# Shaping a minibinder against bleomycin resistance protein

The target is bleomycin resistance protein from Actinomycetota, possibly a single domain of it: MSRLLPELICSNLSSSLAFYRLLGFSIEYERPAERFAYLTRADAHLMLEQPHTHDRLYPQAELVHPYGRGINLTLDVDDVQGLHAAVIAAGHHLSLPLEERWYRRTDDAIGVRQFAVQDPDGYLLRISQNLGTRVAAKE

The starting design is a 91-residue minibinder: GEEEYKPEAKVFAKLFGVDPASVDDPKEFFLQVMGKIGKYSGDPAFLEMLKVIVKLTKERAAKGDPDWIEAYKRFTRLYKLVKKIQEEAAQ

In silico complex, binder last:
Amino acid sequence: MSRLLPELICSNLSSSLAFYRLLGFSIEYERPAERFAYLTRADAHLMLEQPHTHDRLYPQAELVHPYGRGINLTLDVDDVQGLHAAVIAAGHHLSLPLEERWYRRTDDAIGVRQFAVQDPDGYLLRISQNLGTRVAAKE
Amino acid sequence: GEEEYKPEAKVFAKLFGVDPASVDDPKEFFLQVMGKIGKYSGDPAFLEMLKVIVKLTKERAAKGDPDWIEAYKRFTRLYKLVKKIQEEAAQ
């Protein structure tokens, strides 16, 4: 069970489902009449809801693309290059091209290989693979 | 005709956990294959499956269906990208 569970308001549930399924998410359960789906990918959990106008917490007119401004979601994966290939092959645009970055710590560095992509409503996802550690990087 | 590569594609789909029935729906088929790439992009058998899929989608796209034309384009691009990943991993 996830200790933090994002619920993303989406403009079109079918489009959002296709996007997250591309990233390897599966539908754990759904309530189609409520335009709701609960998705899982290993330990990653998220919910998608396309609200009816009568059921929203915020008026729909206040949601302007891109959605989720000020939030970045990181998905930790075992094979970022494979997911990158899938995203590119599907024709999605990247907000951050695939890169490798090493972050210095006291006696070592931790490496990540990552890219960023927006879902159909503009929610920014950083897809990241942990490359492990190495001895403190040279200049 | 087409029964020859349908059984082959369904065997590959079963190997990688893709619903064999999805092989006849180009949009669903692409999504299911893409959902497996994070696990299998380094597997040589997965690359062979993509090669078979490219051949299948090419033959179906030749009939003019826009959805199969798009699937052929996407699977061809995927095949090339996965091949590059595996070649670079072998260096």

The site centres on two helical stretches of the target. One presents A18, R21 and L22. The other runs from Q81 to A90 and is rich in small residues, with D79 in the preceding loop. The binder meets this surface with helices 3 and 5 and the loop carrying its S41.

All structures here are predicted, and every change in binding is a computational model's judgement of them rather than a measurement. Each mutant is made from the running best and compared with it.

## Helix 5 beside target I88 and A89

The first mutant, R77I, ranks higher than the start. Binder R77 lies against target I88 and A89 and hydrogen-bonds to the I88 backbone, whereas isoleucine keeps only the A89 contact. A compact nonpolar side chain may suit this patch better than a flexible, charged one, even at the cost of a hydrogen bond. R77I is carried forward.

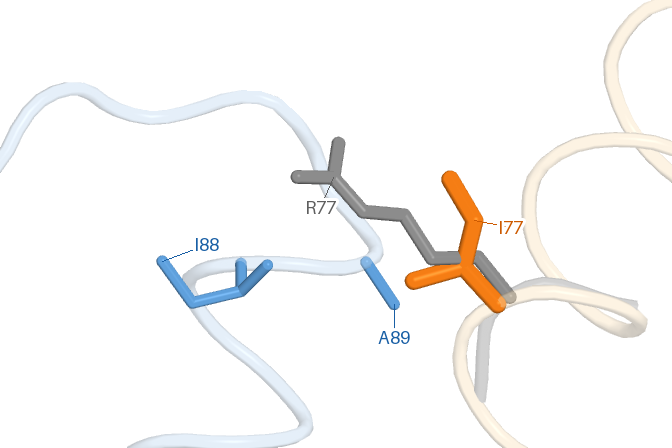
R77I beside target I88 and A89, with the old side chain in gray, the new one in orange and target residues in blue. Throughout, dashed lines are the polar contacts of just the one model drawn; the description keeps to bonds found in a majority of the models.

With I77T/L81D, predicted affinity falls sharply. Binder I77 touches target A89 and binder L81 covers target A85 and I88, but the mutant cannot be placed reliably. Burying a charged aspartate against nonpolar groups is a plausible cause, though the two substitutions are not separated.

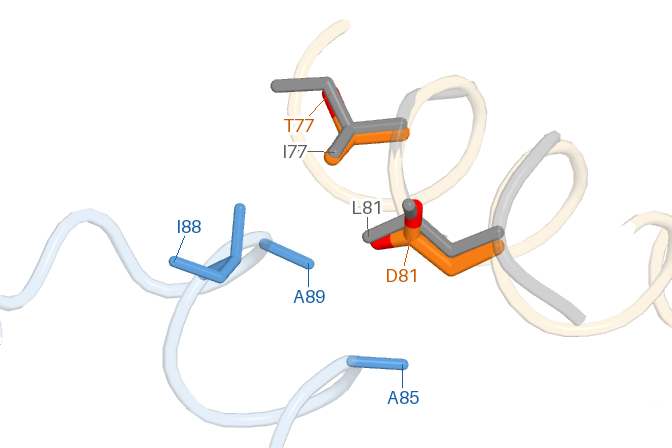
I77T/L81D laid onto the earlier design's pose, with target A85, I88 and A89.

## Helix 3 and its surroundings

L31Q ranks far lower. The leucine rests on target A18 and R21, and with glutamine the model finds no convincing binding arrangement. A polar amide is probably a poor partner for alanine's methyl group and the hydrocarbon stem of arginine.

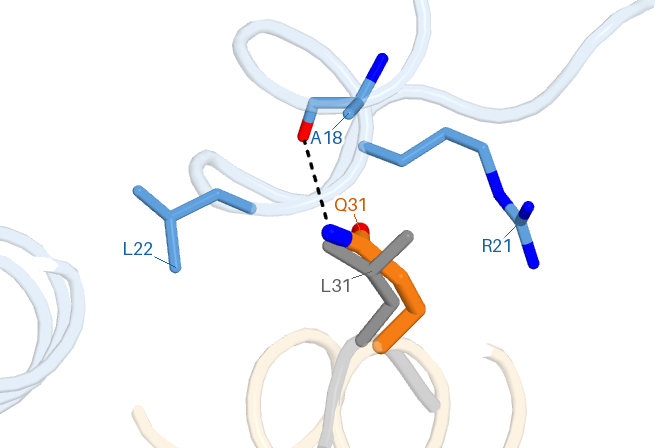
L31Q with target A18, R21 and L22.

E28D is expected to hurt. Both acids form a salt bridge with target R21, so the contacts alone do not explain the drop. Aspartate is one methylene shorter and may reach its partner with poorer geometry.

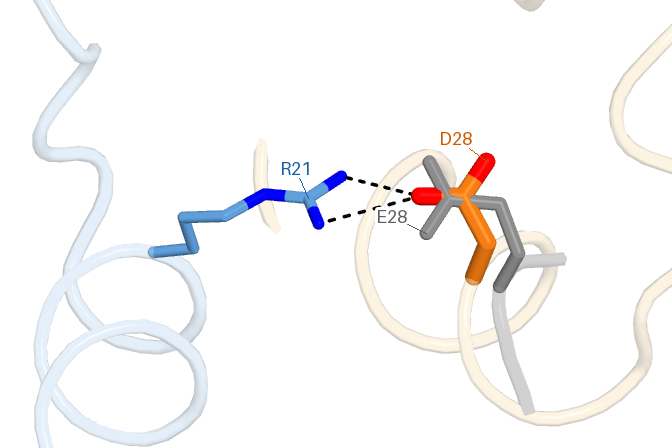
E28D with target R21.

By the model, F30W is much less likely to bind. Binder F30 lies over target A89 and A90, while the tryptophan mutant has no dependable placement. Both residues are aromatic, which suggests that the larger ring system does not fit the space.

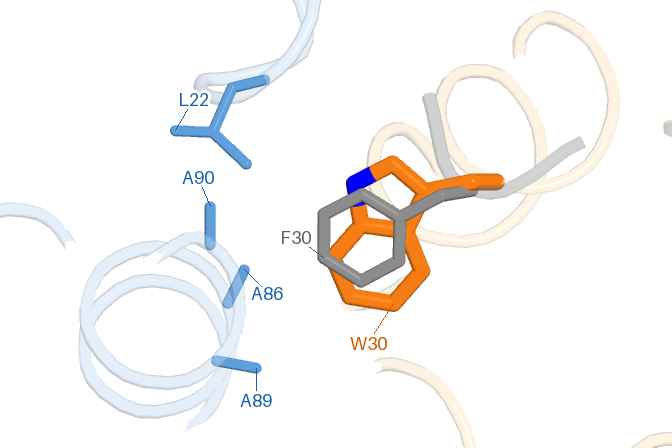
F30W with target L22, A86, A89 and A90.

The double mutant S41N/I77T ranks far lower. Binder N41 keeps serine's hydrogen bond to target D79, and T77 touches target I88 as well as A89, so no lost contact accounts for the result. I77T has now appeared in two poorly ranked mutants, which casts suspicion on the more polar threonine without isolating its effect.

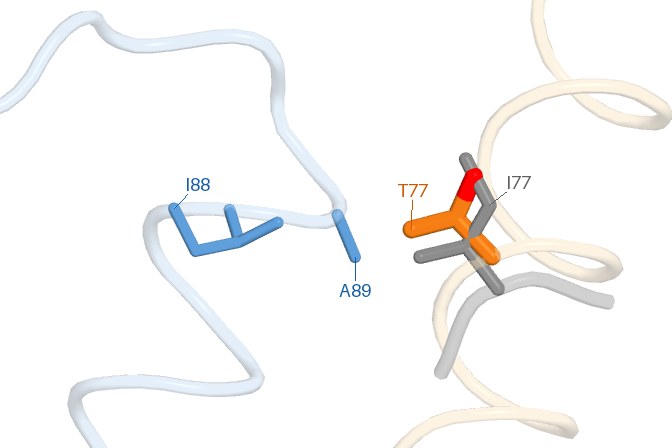
The I77T substitution with target I88 and A89.

Predicted affinity rises with Q32D/I37A. Binder Q32 only grazes target R21, whereas D32 forms a salt bridge with it. At binder position 37, isoleucine's contact with target G82 gives way to light contacts with D79, G82 and A86. Target A89 also changes partners, from binder F30 to M34. The added charge pair, reduced crowding or both could be responsible, and the two substitutions enter the running best together.

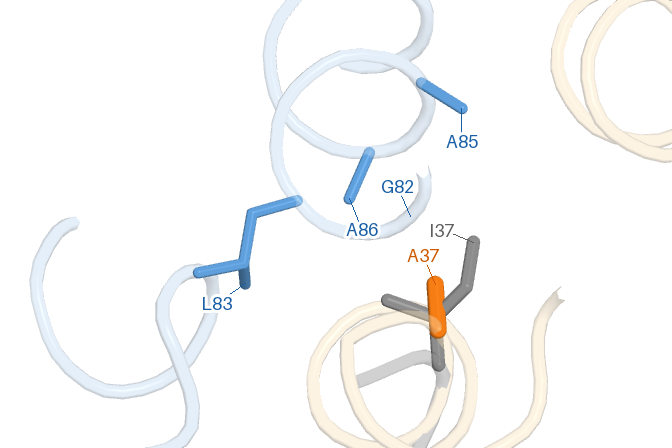
The I37A substitution with target G82, L83, A85 and A86.

E28Y is expected to hurt badly. Tyrosine makes no lasting contact with the target, and both binder position 28 and binder D32 lose their salt bridges to target R21. Together with E28D, this suggests that glutamate's charge and reach both matter.

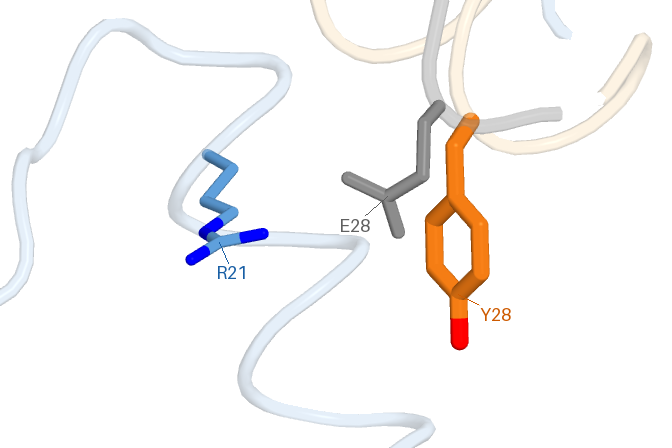
E28Y with target R21.

G38I ranks far below the running best. Binder G38 sits just within reach of target D79, G82 and L83, and with isoleucine the model cannot settle on a complex. Glycine lets a helix approach a surface closely, so a bulky branched side chain may wedge the two apart.

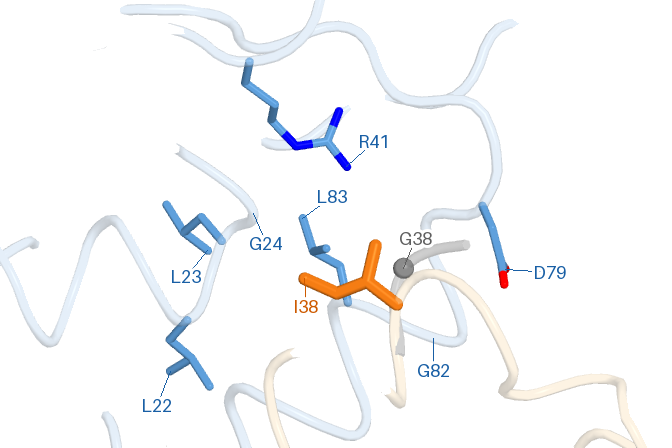
G38I with target L22, L23, G24, R41, D79, G82 and L83.

## Along the two target helices

Predicted affinity drops steeply with R74L. Binder R74 lies along target A89 and A90 and hydrogen-bonds to the A90 backbone. Leucine's side chain cannot make that bond, and the mutant's placement becomes uncertain. Unlike position 77, this arginine site seems to need a long side chain with a polar or charged tip.

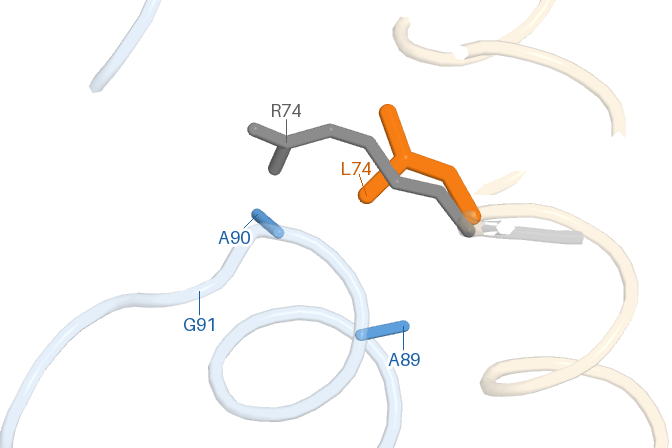
R74L laid onto the earlier design's pose, with target A89, A90 and G91.

M34A makes the design more likely to bind, by the model. Methionine presses against target L22, A86 and A89, while alanine only brushes L22 and A86. Elsewhere, binder F30 regains target A89 and binder A37 settles onto target G82, although the bridge from binder D32 to target R21 is lost. Removing bulk may let helix 3 seat more snugly, so a residue's own contacts can be a poor guide to its value. M34A joins the running best.

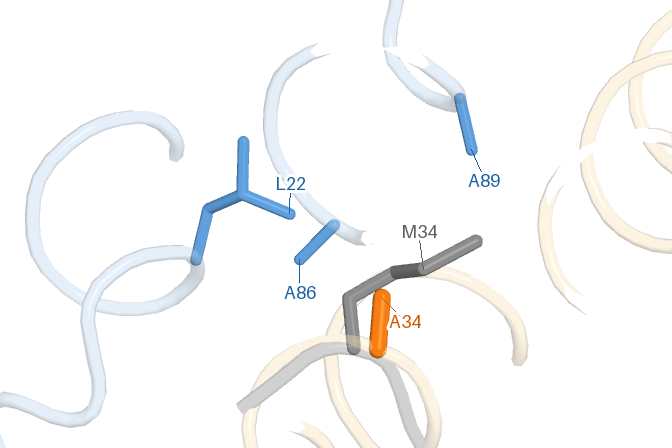
M34A with target L22, A86 and A89.

I85Y leaves the ranking about where it was. Tyrosine keeps isoleucine's contact with target Q81 and adds a hydrogen bond to target H84. Binder D32 also pairs with target R21 again, and binder I77 reaches target I88. These additions bring no clear predicted benefit, perhaps because exposed polar groups do nearly as well with water. I85 stays.

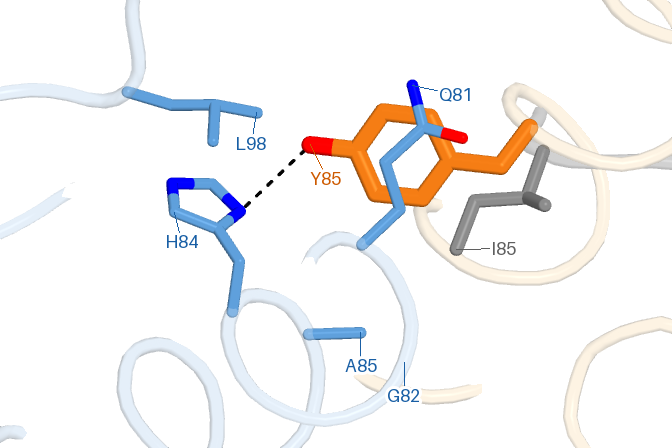
I85Y with target Q81, G82, H84, A85 and L98.

L31A ranks lower. Leucine's contacts with target A18 and R21 dwindle to a faint touch on R21. Since both alanine and glutamine fall short, this position appears to need nonpolar bulk.

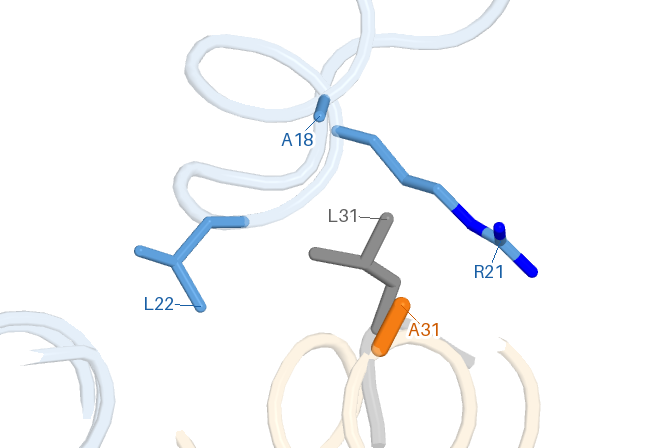
L31A with target A18, R21 and L22.

With G38M, predicted affinity falls. Glycine skims target R41, D79, G82 and L83, while methionine lies against target G24 and L83. Making room for it presumably costs more than those contacts return. Its flexibility may explain why the penalty is milder than for isoleucine, though binder position 34 has also changed since that comparison.

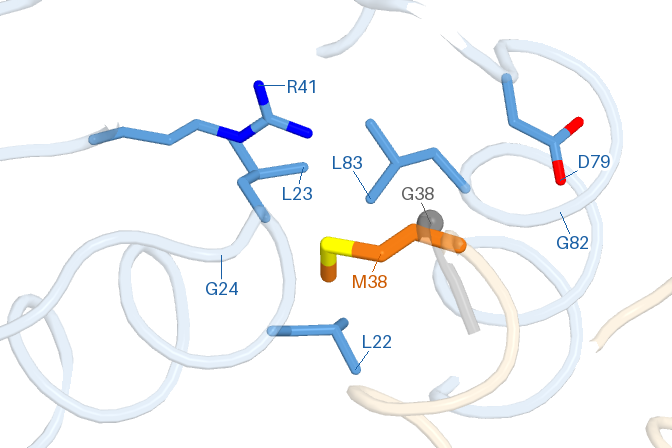
G38M with target L22, L23, G24, R41, D79, G82 and L83.

R74K ranks about level with the running best and is not adopted. Lysine keeps the contacts with target A89 and A90 but lacks the backbone hydrogen bond. That bond therefore looks dispensable, and the R74L penalty more likely reflects a loss of length or positive charge.

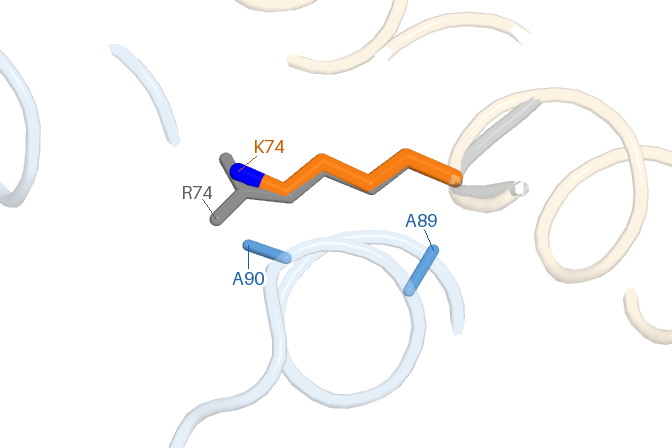
R74K with target A89 and A90.

L78F is expected neither to help nor to hurt. Phenylalanine covers target A85 and A89, as leucine does, and extends to A86. There seems to be room for a ring, but leucine may already bury the useful surface. L78 is retained.

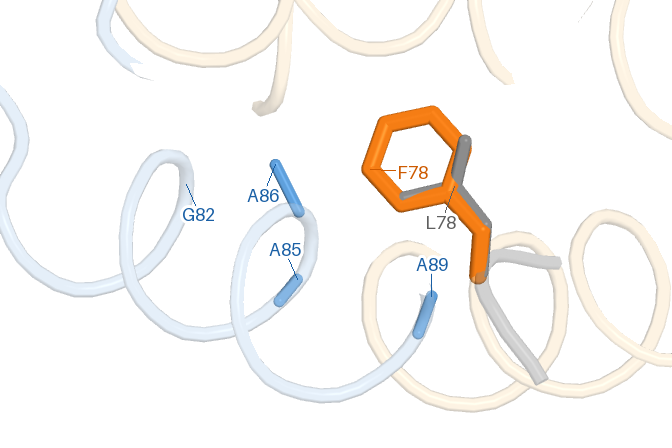
L78F with target G82, A85, A86 and A89.

## The small residues of helix 3 and the adjoining loop

A34I/G38Q is much less likely to bind, by the model. Binder I34 makes firmer contact than alanine with target L22 and A86, while Q38 replaces glycine's light contacts by hydrogen-bonding to target R41 and leaning on L83. However, binder L31 loses target A18, and binder A37 loses target G82. The added bulk may lift helix 3 from its seat, though neither substitution can be blamed alone.

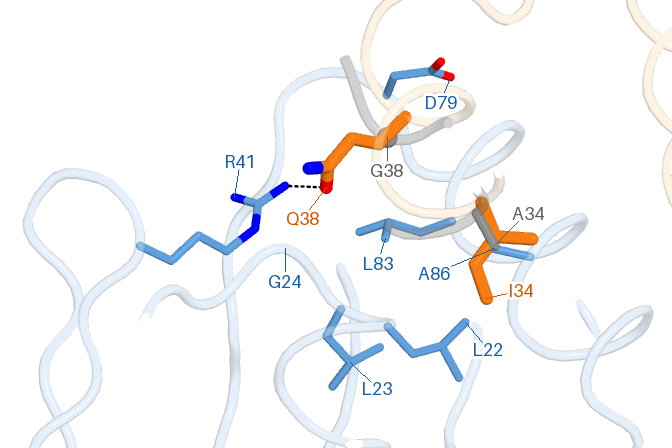
A34I/G38Q with target L22, L23, G24, R41, D79, L83 and A86.

Predicted affinity holds about steady with G42Y. This loop glycine has no consistent target contact, whereas tyrosine rests on target D79 and hydrogen-bonds to Q81. Binder L31 also picks up target L22. The cost of ordering a large side chain in a loop may offset these gains, and the running best keeps G42.

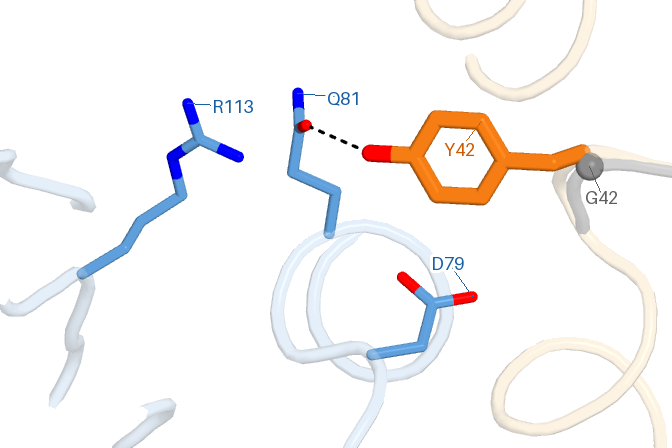
G42Y with target D79, Q81 and R113.

G35Q also ranks about the same. Glycine lightly touches target R21, L22 and G24, while glutamine lies along R21 and hydrogen-bonds to it. The salt bridge from binder D32 returns as well. Target R21 is already paired with binder E28, so further partners may add little. The substitution is not carried forward.

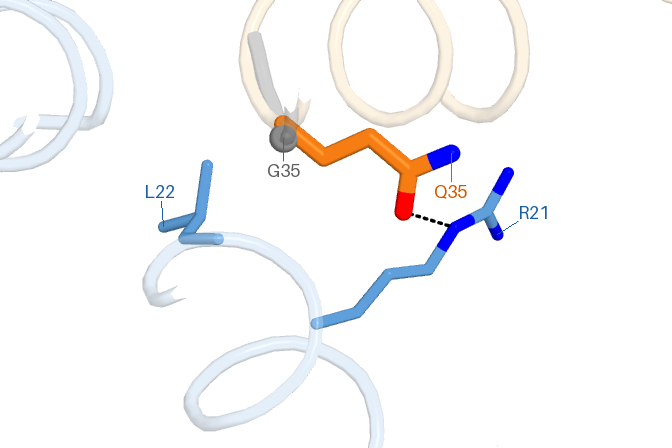
G35Q with target R21 and L22.

## The whole interface

The best design overall carries Q32D/M34A/I37A/R77I. It ranks far higher than the start, and its interface is predicted with confidence.

Its sequence is: GEEEYKPEAKVFAKLFGVDPASVDDPKEFFLDVAGKAGKYSGDPAFLEMLKVIVKLTKERAAKGDPDWIEAYKRFTILYKLVKKIQEEAAQ

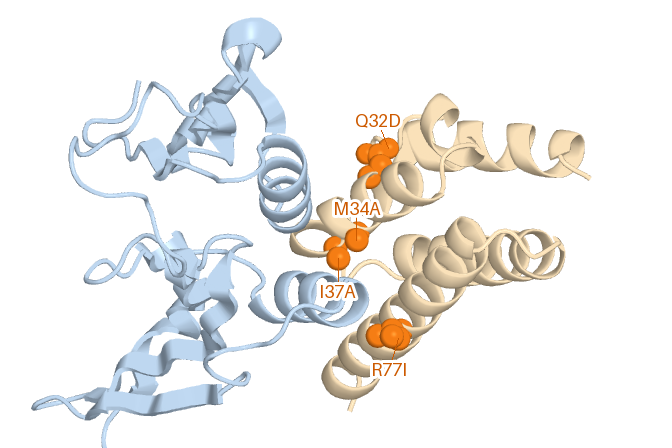
The final complex, with the target in pale blue, the binder in pale orange and the side chains that differ from the start as orange spheres.

Against this target, the predictions favor nonpolar side chains of the right size over an alanine-rich surface. Binder F30 covers target A89 and A90, and binder L31 covers target A18 and R21. On helix 5, I77, L78, L81 and I85 follow the target helix from A89 back to Q81. Aromatic replacements are tolerated at binder positions 78 and 85, without a clear gain.

Around that core, the model prefers glutamate at binder position 28 to pair with target R21, and a long, positively charged residue, arginine or lysine, at 74. Binder S41 supplies a hydrogen bond to target D79. The value of binder D32 is less certain, since it arrives together with A37 and its salt bridge is absent from the final complex.

Where helix 3 runs close to the target, the predictions favor small residues: alanine at 34, glycine at 38 and possibly alanine at 37. They argue against bulk at 34 or 38, tryptophan at 30, a polar or shortened side chain at 31, aspartate or tyrosine at 28, and leucine at 74. Threonine at 77 and aspartate at 81 are also suspect, though seen only in double mutants. Extra contacts alone do not reliably raise predicted affinity here, and how well the helices sit on the target appears to matter more.